Designing a nanobody against a ferredoxin-type domain

The target is a 2Fe-2S ferredoxin-type domain-containing protein from Pseudobdellovibrionaceae: MNFSFEGYPDLKFKEGETILEFAIRNQIPLNHSCGGNATCGTCRVLVTSNLEHLPERNEVEKEISEDRSFSEFERLACQLNCGPNLTVKLPD

The binder is a nanobody, which starts as: QVQLQESGGGLVQAGGSLRLSCAASGSVSYVDKWGWYRQAPGKQREFVAISNSRSSYLAGSVKGRFTISRDNAKNTVYLQMNSLEPEDTAVYYCNVNVDLPEYWGQGTQVTVSA

Folding the sequences together gives this model.
């Protein structure tokens, strides 16, 4: 099972790559006003795979998630690495 | 190992309602994450809704019209579709992640006439 970005099939991630880095490298139109430093919360993605193996939010992501009232399906792409069995999509 | 069966599709006039069901069977003890997707002919599969035991998230295009719910005792998830529009016409699929691999149903057709 591989990392999947819905709507952009057959793309492969690099080890250690964040979802934001993946999106930029593959020209996926993911918003990122703060350059990936997790200060603005614009690099939001929706996780559509099982959340069981997803790493916990770090302190910066927790603050933004609370401020923006993110559901548990919503993560910051700059703070989350690509990985196997992880599927994400652009938010509406 | 896991089989999913969607049901509840059909033909309905715009403004009408349908309730889709997705039942899981096979080698499952508990299914936590459920998803609904749809695909119109010639178009890419589109996200509709996702749910787990704590919360749900619906696509913006259906928010306020569709509701996702579940019956854990029956290993079944439901998609209540209200205020249907012709643009909602598609084959609707459910999926689950039980272990590592994703499982998908074969789909149920929803057709909304003007």
């Amino acid at each position: 099972m591989n990392f999947s970005f819905e709507g952009y099939p057959d793309l492969k991630f690099k080890e250690g790559e964040t979802i934001l880095e993946f999106a930029i490298r593959n020209q996926i139109p993911l918003n990122h006003s703060c350059g990936g430093n997790a200060t603005c919360g614009t690099c939001r993605v929706l996780v559509t795979s099982n959340l069981e193996h997803l790493p916990e939010r770090n302190e910066v992501e927790k603050e933004i998630s609370e401020d923006r009232s993110f559901s548990e399906f919503e993560r910051l792409a700059c703070q989350l690495n690509c990985g196997p069995n992880l599927t994400v999509k652009l938010p509406d | 190992q896991v089989q999913l069966q969607e049901s509840g599709g059909g033909l309905v006039q715009a403004g009408g309602s349908l309730r889709l069901s997705c039942a899981a069977s096979g080698s499952v003890s508990y299914v936590d994450k459920w998803g609904w997707y749809r695909q119109a002919p010639g178009k890419q599969r589109e996200f509709v809704a996702i749910s787990n035991s704590r919360s749900s998230y619906l696509a913006g295009s259906v928010k306020g019209r569709f509701t996702i719910s579940r019956d854990n005792a029956k290993n079944t998830v439901y998609l209540q579709m209200n205020s249907l529009e012709p643009e909602d016409t598609a084959v609707y699929y459910c999926n689950v992640n039980v272990d590592l691999p994703e499982y998908w149903g074969q789909g149920t057709q929803v057709t909304v006439s003007a």

The site spans the target's strand residues R44, L46 and E74 and neighboring loops, including E6, V47 to L51, S71 to F73 and D92. At the start, the binder's F47, I50 and Y57 cover a patch formed by the target's L46, T48 and F73, with hydrogen bonds around it. Numbering runs sequentially along each chain, with no antibody scheme. All structures and binding effects here come from computation, not measurement. Each step changes the best design so far, the incumbent.

True or false: with Y57R and A59D, the binder is predicted to bind less well than the incumbent? True, and it has no reliable pose. In CDR2, Y57 lies against the target's L46 and E74, while A59 grazes its D92. Losing the ring could cost packing, and aspartate could repel D92, but we cannot separate the two.

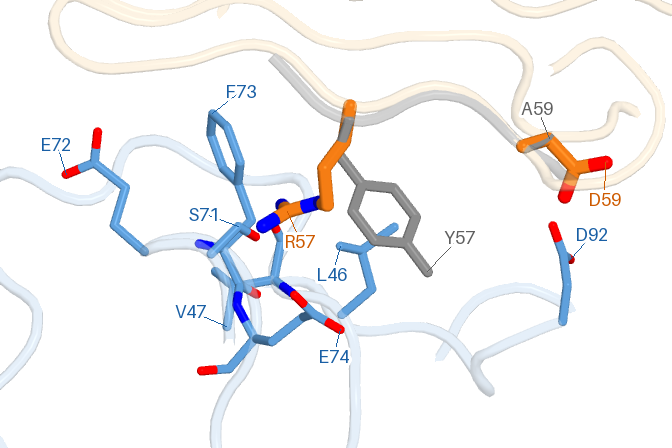
Y57R and A59D overlaid on the earlier pose near the target's L46, E74 and D92, with old side chains gray, new ones orange and target residues blue. These views use one predicted model apiece and draw its polar contacts as dashes; a bond that most other predictions lack is treated as absent in the text.

How does K33T fare against the incumbent? It is predicted to fare better, and takes over. In CDR1, K33 hydrogen-bonds to the backbone of the target's T48. Threonine rests against the target's N50 instead, and the binder's N97 picks up the bond to T48. Perhaps the shorter side chain spares a flexible lysine the cost of being pinned down.

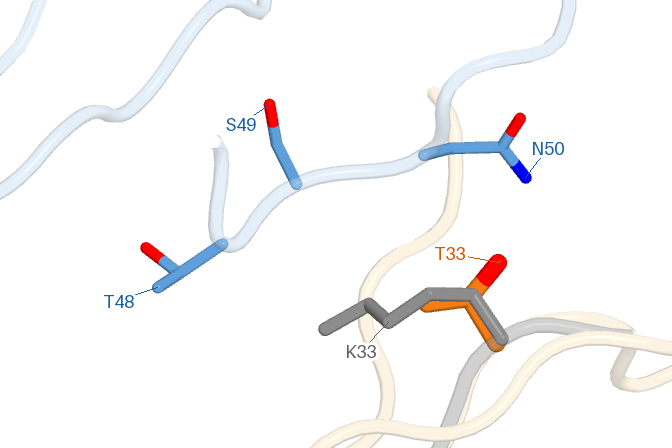
K33T beside the target's T48, S49 and N50.

What do Y57R, A59D and L100Y together do to binding? They are predicted to impair it severely, leaving no credible pose. Y57 now covers the target's F73 as well as L46 and E74, whereas A59 and CDR3's L100 only brush its D92 and M1. The ring looks like the largest loss, though that is an inference.

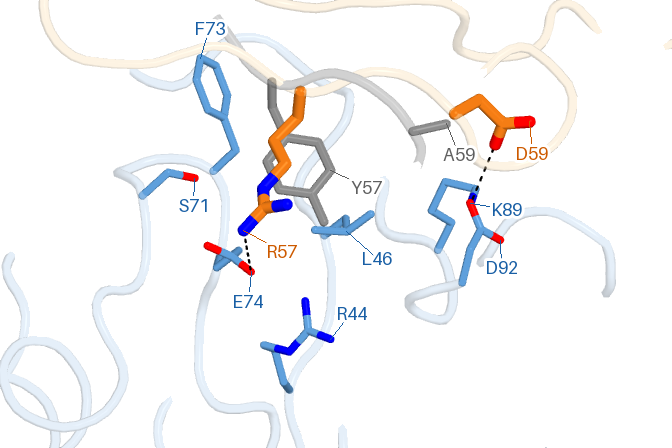
Y57R and A59D near the target's L46, F73, E74 and D92.

Should we consider D32N with I50N and N52E a downgrade? Yes, a large predicted one, with the placement uncertain. The binder's D32 has no steady contact, but I50 packs against the target's T48 and F73, and N52 against F73. Making this patch more polar, and adding an acid near the target's E72, could each hurt.

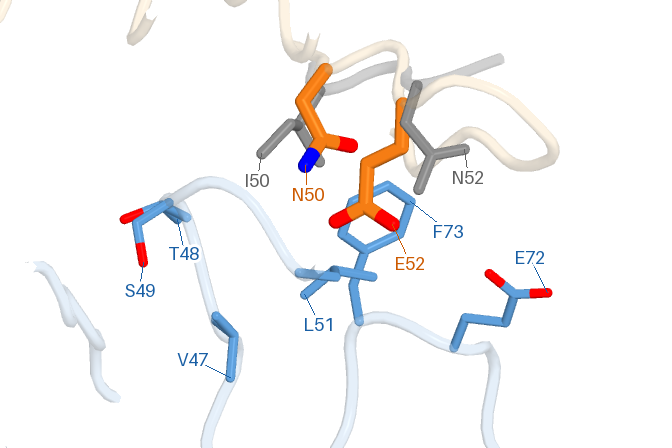
I50N and N52E overlaid on the earlier pose near the target's T48, E72 and F73.

True or false: E102R weakens predicted binding? False; it is about the same, so the incumbent stays. In CDR3, E102 just reaches the target's T87. Arginine makes a salt bridge to the target's E6 and a hydrogen bond to the T48 backbone. Such bonds may do little more than replace those made with water.

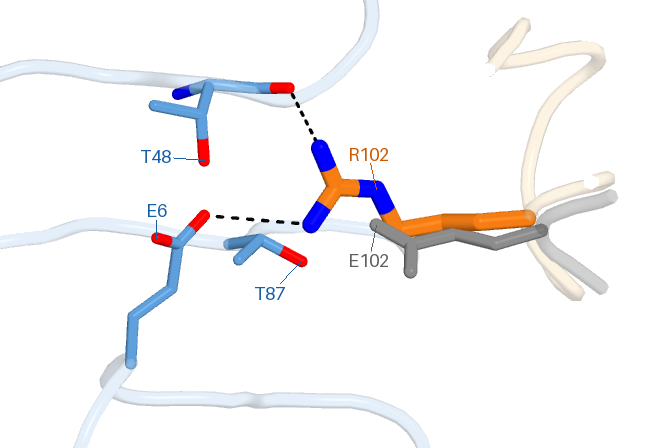
E102R with the target's E6, T48 and T87.

How does the variant with R54T, D99Y and L100F compare? It is predicted to fare worse. In CDR2, position 54 trades a salt bridge with the target's E72 for a hydrogen bond. In CDR3, position 99 gives up its hydrogen bond to the target's H53, leaning on it and bonding to E52 instead. F100 only skims the target's N2 and N85. The binder's S55 gains packing against E72 and F73, but apparently too little to offset the losses.

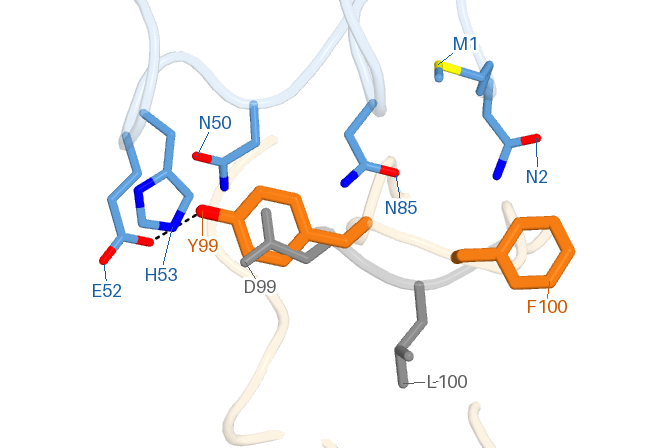
D99Y and L100F near the target's N2, E52, H53 and N85.

What does I50M do to binding? It sharply impairs predicted binding, and the pose becomes doubtful. Both residues are hydrophobic, but isoleucine is branched and compact, while methionine is long and flexible. With these neighbors, isoleucine may fit the target's T48 and F73 more snugly.

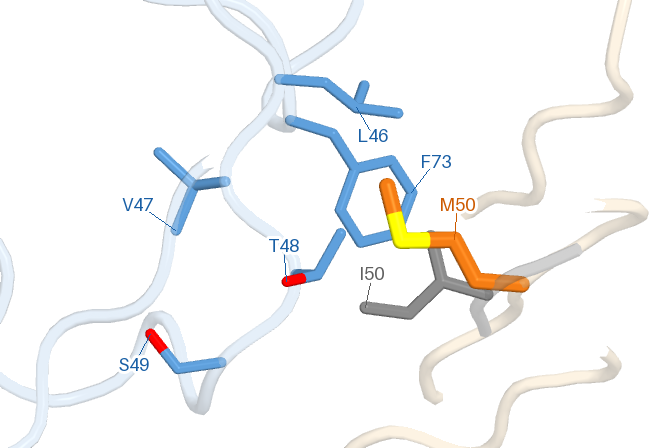
I50M beside the target's L46, T48 and F73.

Is N52I with Y57N a downgrade? Yes, a steep one in the prediction, with no dependable pose. Both binder positions touch the target's F73, and Y57 also spans L46 and E74. Asparagine cannot cover as much as a ring, and branched isoleucine may sit awkwardly at 52. Either could be responsible.

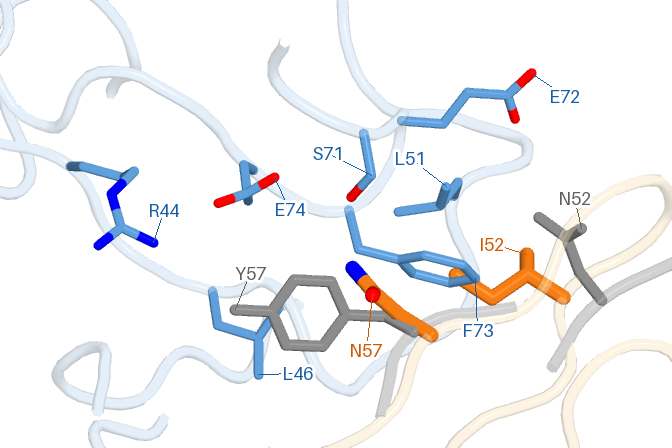
N52I and Y57N overlaid on the earlier pose near the target's L46, F73 and E74.

True or false: with A59G and N97Y, the binder falls behind the incumbent? False; it is predicted to bind better, and both changes are kept. Position 59 grazes the target's D92 as before. In CDR3, position 97 loses its bond to the target's T48 backbone, but tyrosine extends its packing from S49 to N50. Broader coverage is a plausible reason, though glycine's added backbone freedom could contribute.

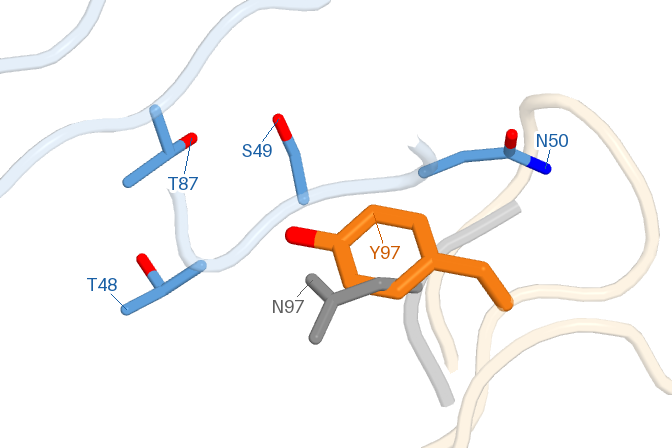
N97Y against the target's T48, S49 and N50.

How does Y57K fare? Far worse in the prediction, which cannot place it with confidence. Here position 57 changes alone. Lysine might seem suited to the target's acidic E74, but it lacks a flat face for L46 and F73. That would fit the results with arginine and asparagine too.

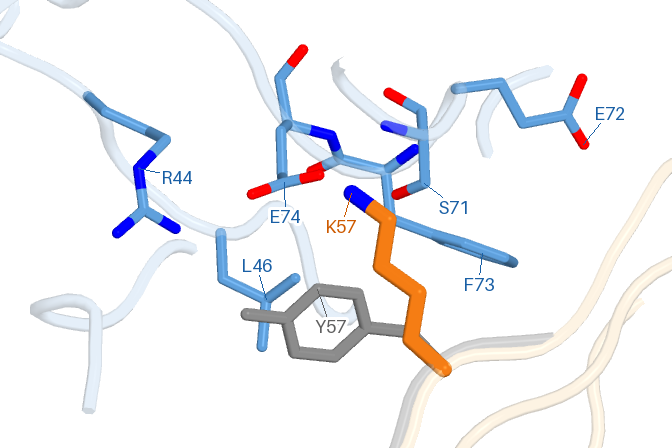
Y57K overlaid on the earlier pose near the target's L46, F73 and E74.

What do I50M and E102R do together? They impair predicted binding. M50 adds the target's L46 and V47 to its contacts with T48 and F73, and R102, where glutamate had no steady partner, forms a salt bridge with E6. The binder's Y57 gains a hydrogen bond to the target's R44, L100 meets M1, and D32 escapes the like charge of E52, while R54 loses packing against E72. These mostly favorable changes do not explain the decline.

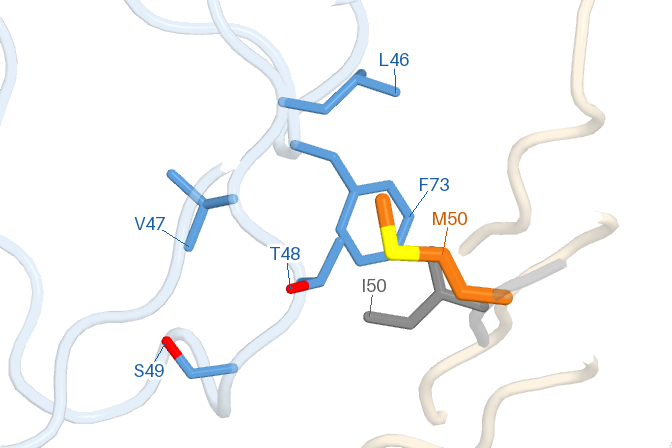
I50M among the target's L46, V47, T48 and F73.

Would you call I50M, S51V and E102R a downgrade? Yes, a large predicted one, without a trustworthy pose. The only addition to the previous variant is valine at binder position 51, where serine has slight contact with the target's F73. It may shift CDR2 in this setting, but no contacts are available to confirm that.

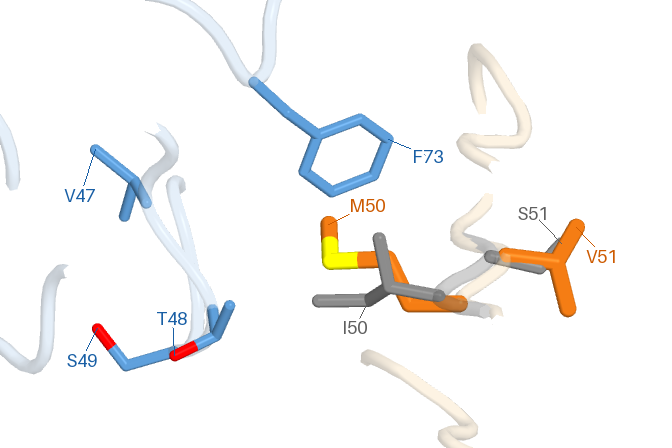
I50M and S51V overlaid on the earlier pose near the target's T48 and F73.

True or false: N52D lowers predicted binding? True, greatly, and no clear pose remains. The binder's N52 rests on the target's F73 and hydrogen-bonds to E72. Aspartate has nearly the same shape, but replaces a hydrogen-bond donor with a negative charge facing another. Glutamate and isoleucine, tried earlier, also lack that donor.

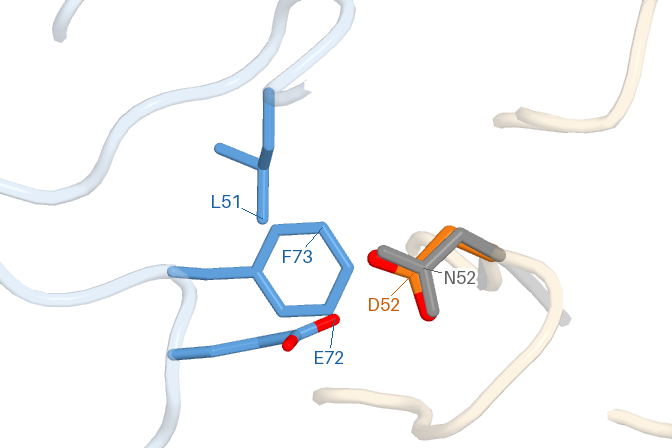
N52D overlaid on the earlier pose near the target's E72 and F73.

How does Y30H with I50M compare with the incumbent? It is predicted to fare much worse. In CDR1, position 30 loses a faint contact with the target's E52, while M50 meets T48 and F73 just as isoleucine does. The contacts do not account for so large a drop.

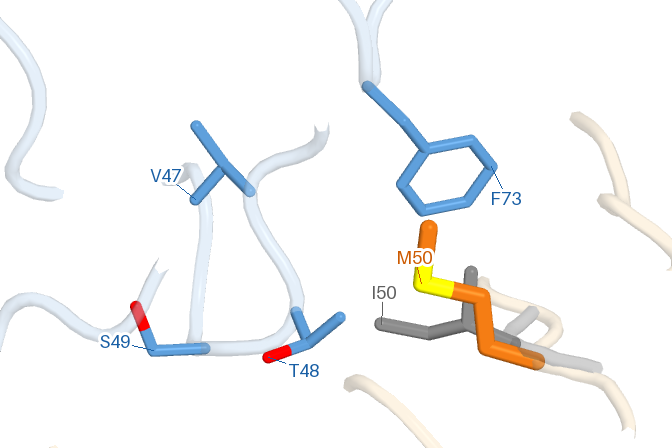
I50M beside the target's T48 and F73.

What do T33L, I50M and S51V do to binding? They are predicted to enhance it, and all three are kept. Where T33 only brushes the target's N50, leucine packs against S49 and F73. M50 adds L46 to T48 and F73, and V51 has no steady target contact. Every earlier variant with methionine lost, so leucine may complete a hydrophobic cluster around F73 that suits it. No variant tests leucine alone, however.

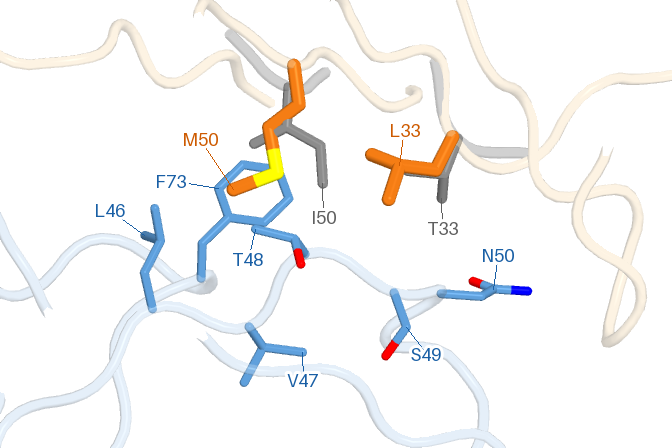
T33L and I50M around the target's L46, T48, S49 and F73.

Should R54Q count as a downgrade? Yes, it is predicted to bind less well, so the incumbent stays. The binder's R54 forms a salt bridge with the target's E72, which neutral glutamine scarcely reaches. Threonine also gave up that bridge, suggesting that the positive charge matters.

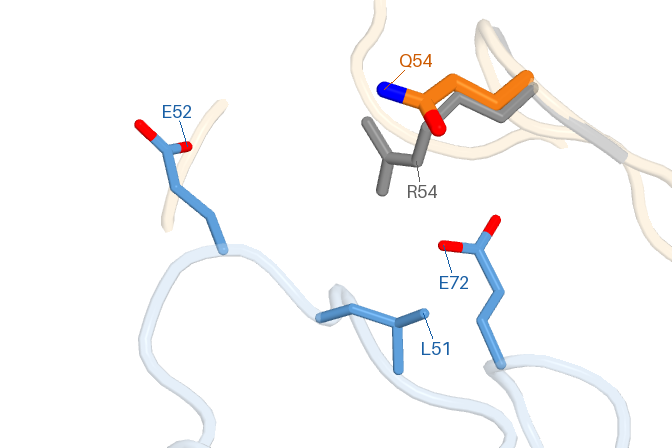
R54Q near the target's E52 and E72.

The best design overall carries K33L (by way of threonine), I50M, S51V, A59G and N97Y. It has a confidently modelled interface and is predicted to bind far better than the start: QVQLQESGGGLVQAGGSLRLSCAASGSVSYVDLWGWYRQAPGKQREFVAMVNSRSSYLGGSVKGRFTISRDNAKNTVYLQMNSLEPEDTAVYYCNVYVDLPEYWGQGTQVTVSA

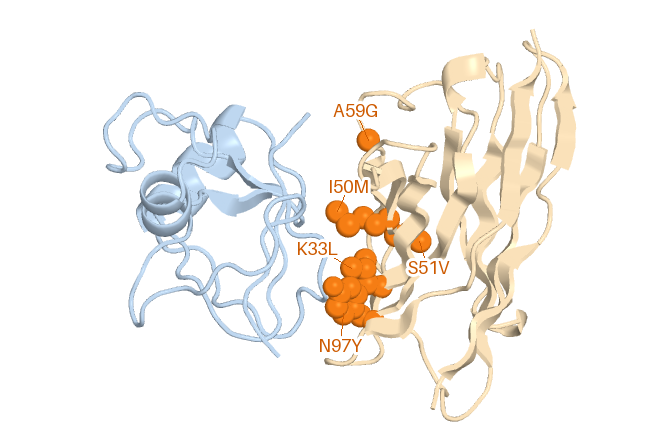
The final complex, with the target pale blue, the binder pale orange and side chains that differ from the start as orange spheres.

What, then, does this target want? The predictions favor hydrophobic cover over its L46, T48 and F73, supplied by the binder's L33, F47, M50 and the ring of Y57. At the target's E72, they favor hydrogen-bond donors and a positive charge, from the binder's N52, S55 and R54. The binder's Y97 covers the target's S49 and N50, with D32, D99 and L100 adding contacts around N50, H53 and N85. The bonds from binder Y37 to target E6 and from the G60 backbone to D92 remain, though neither position is tested.

The predictions argue against an acid at binder position 52, a non-aromatic polar residue at 57, a neutral one at 54, and methionine at 50 without the neighbors that accompany it here. An extra salt bridge from position 102 brings no predicted gain on its own.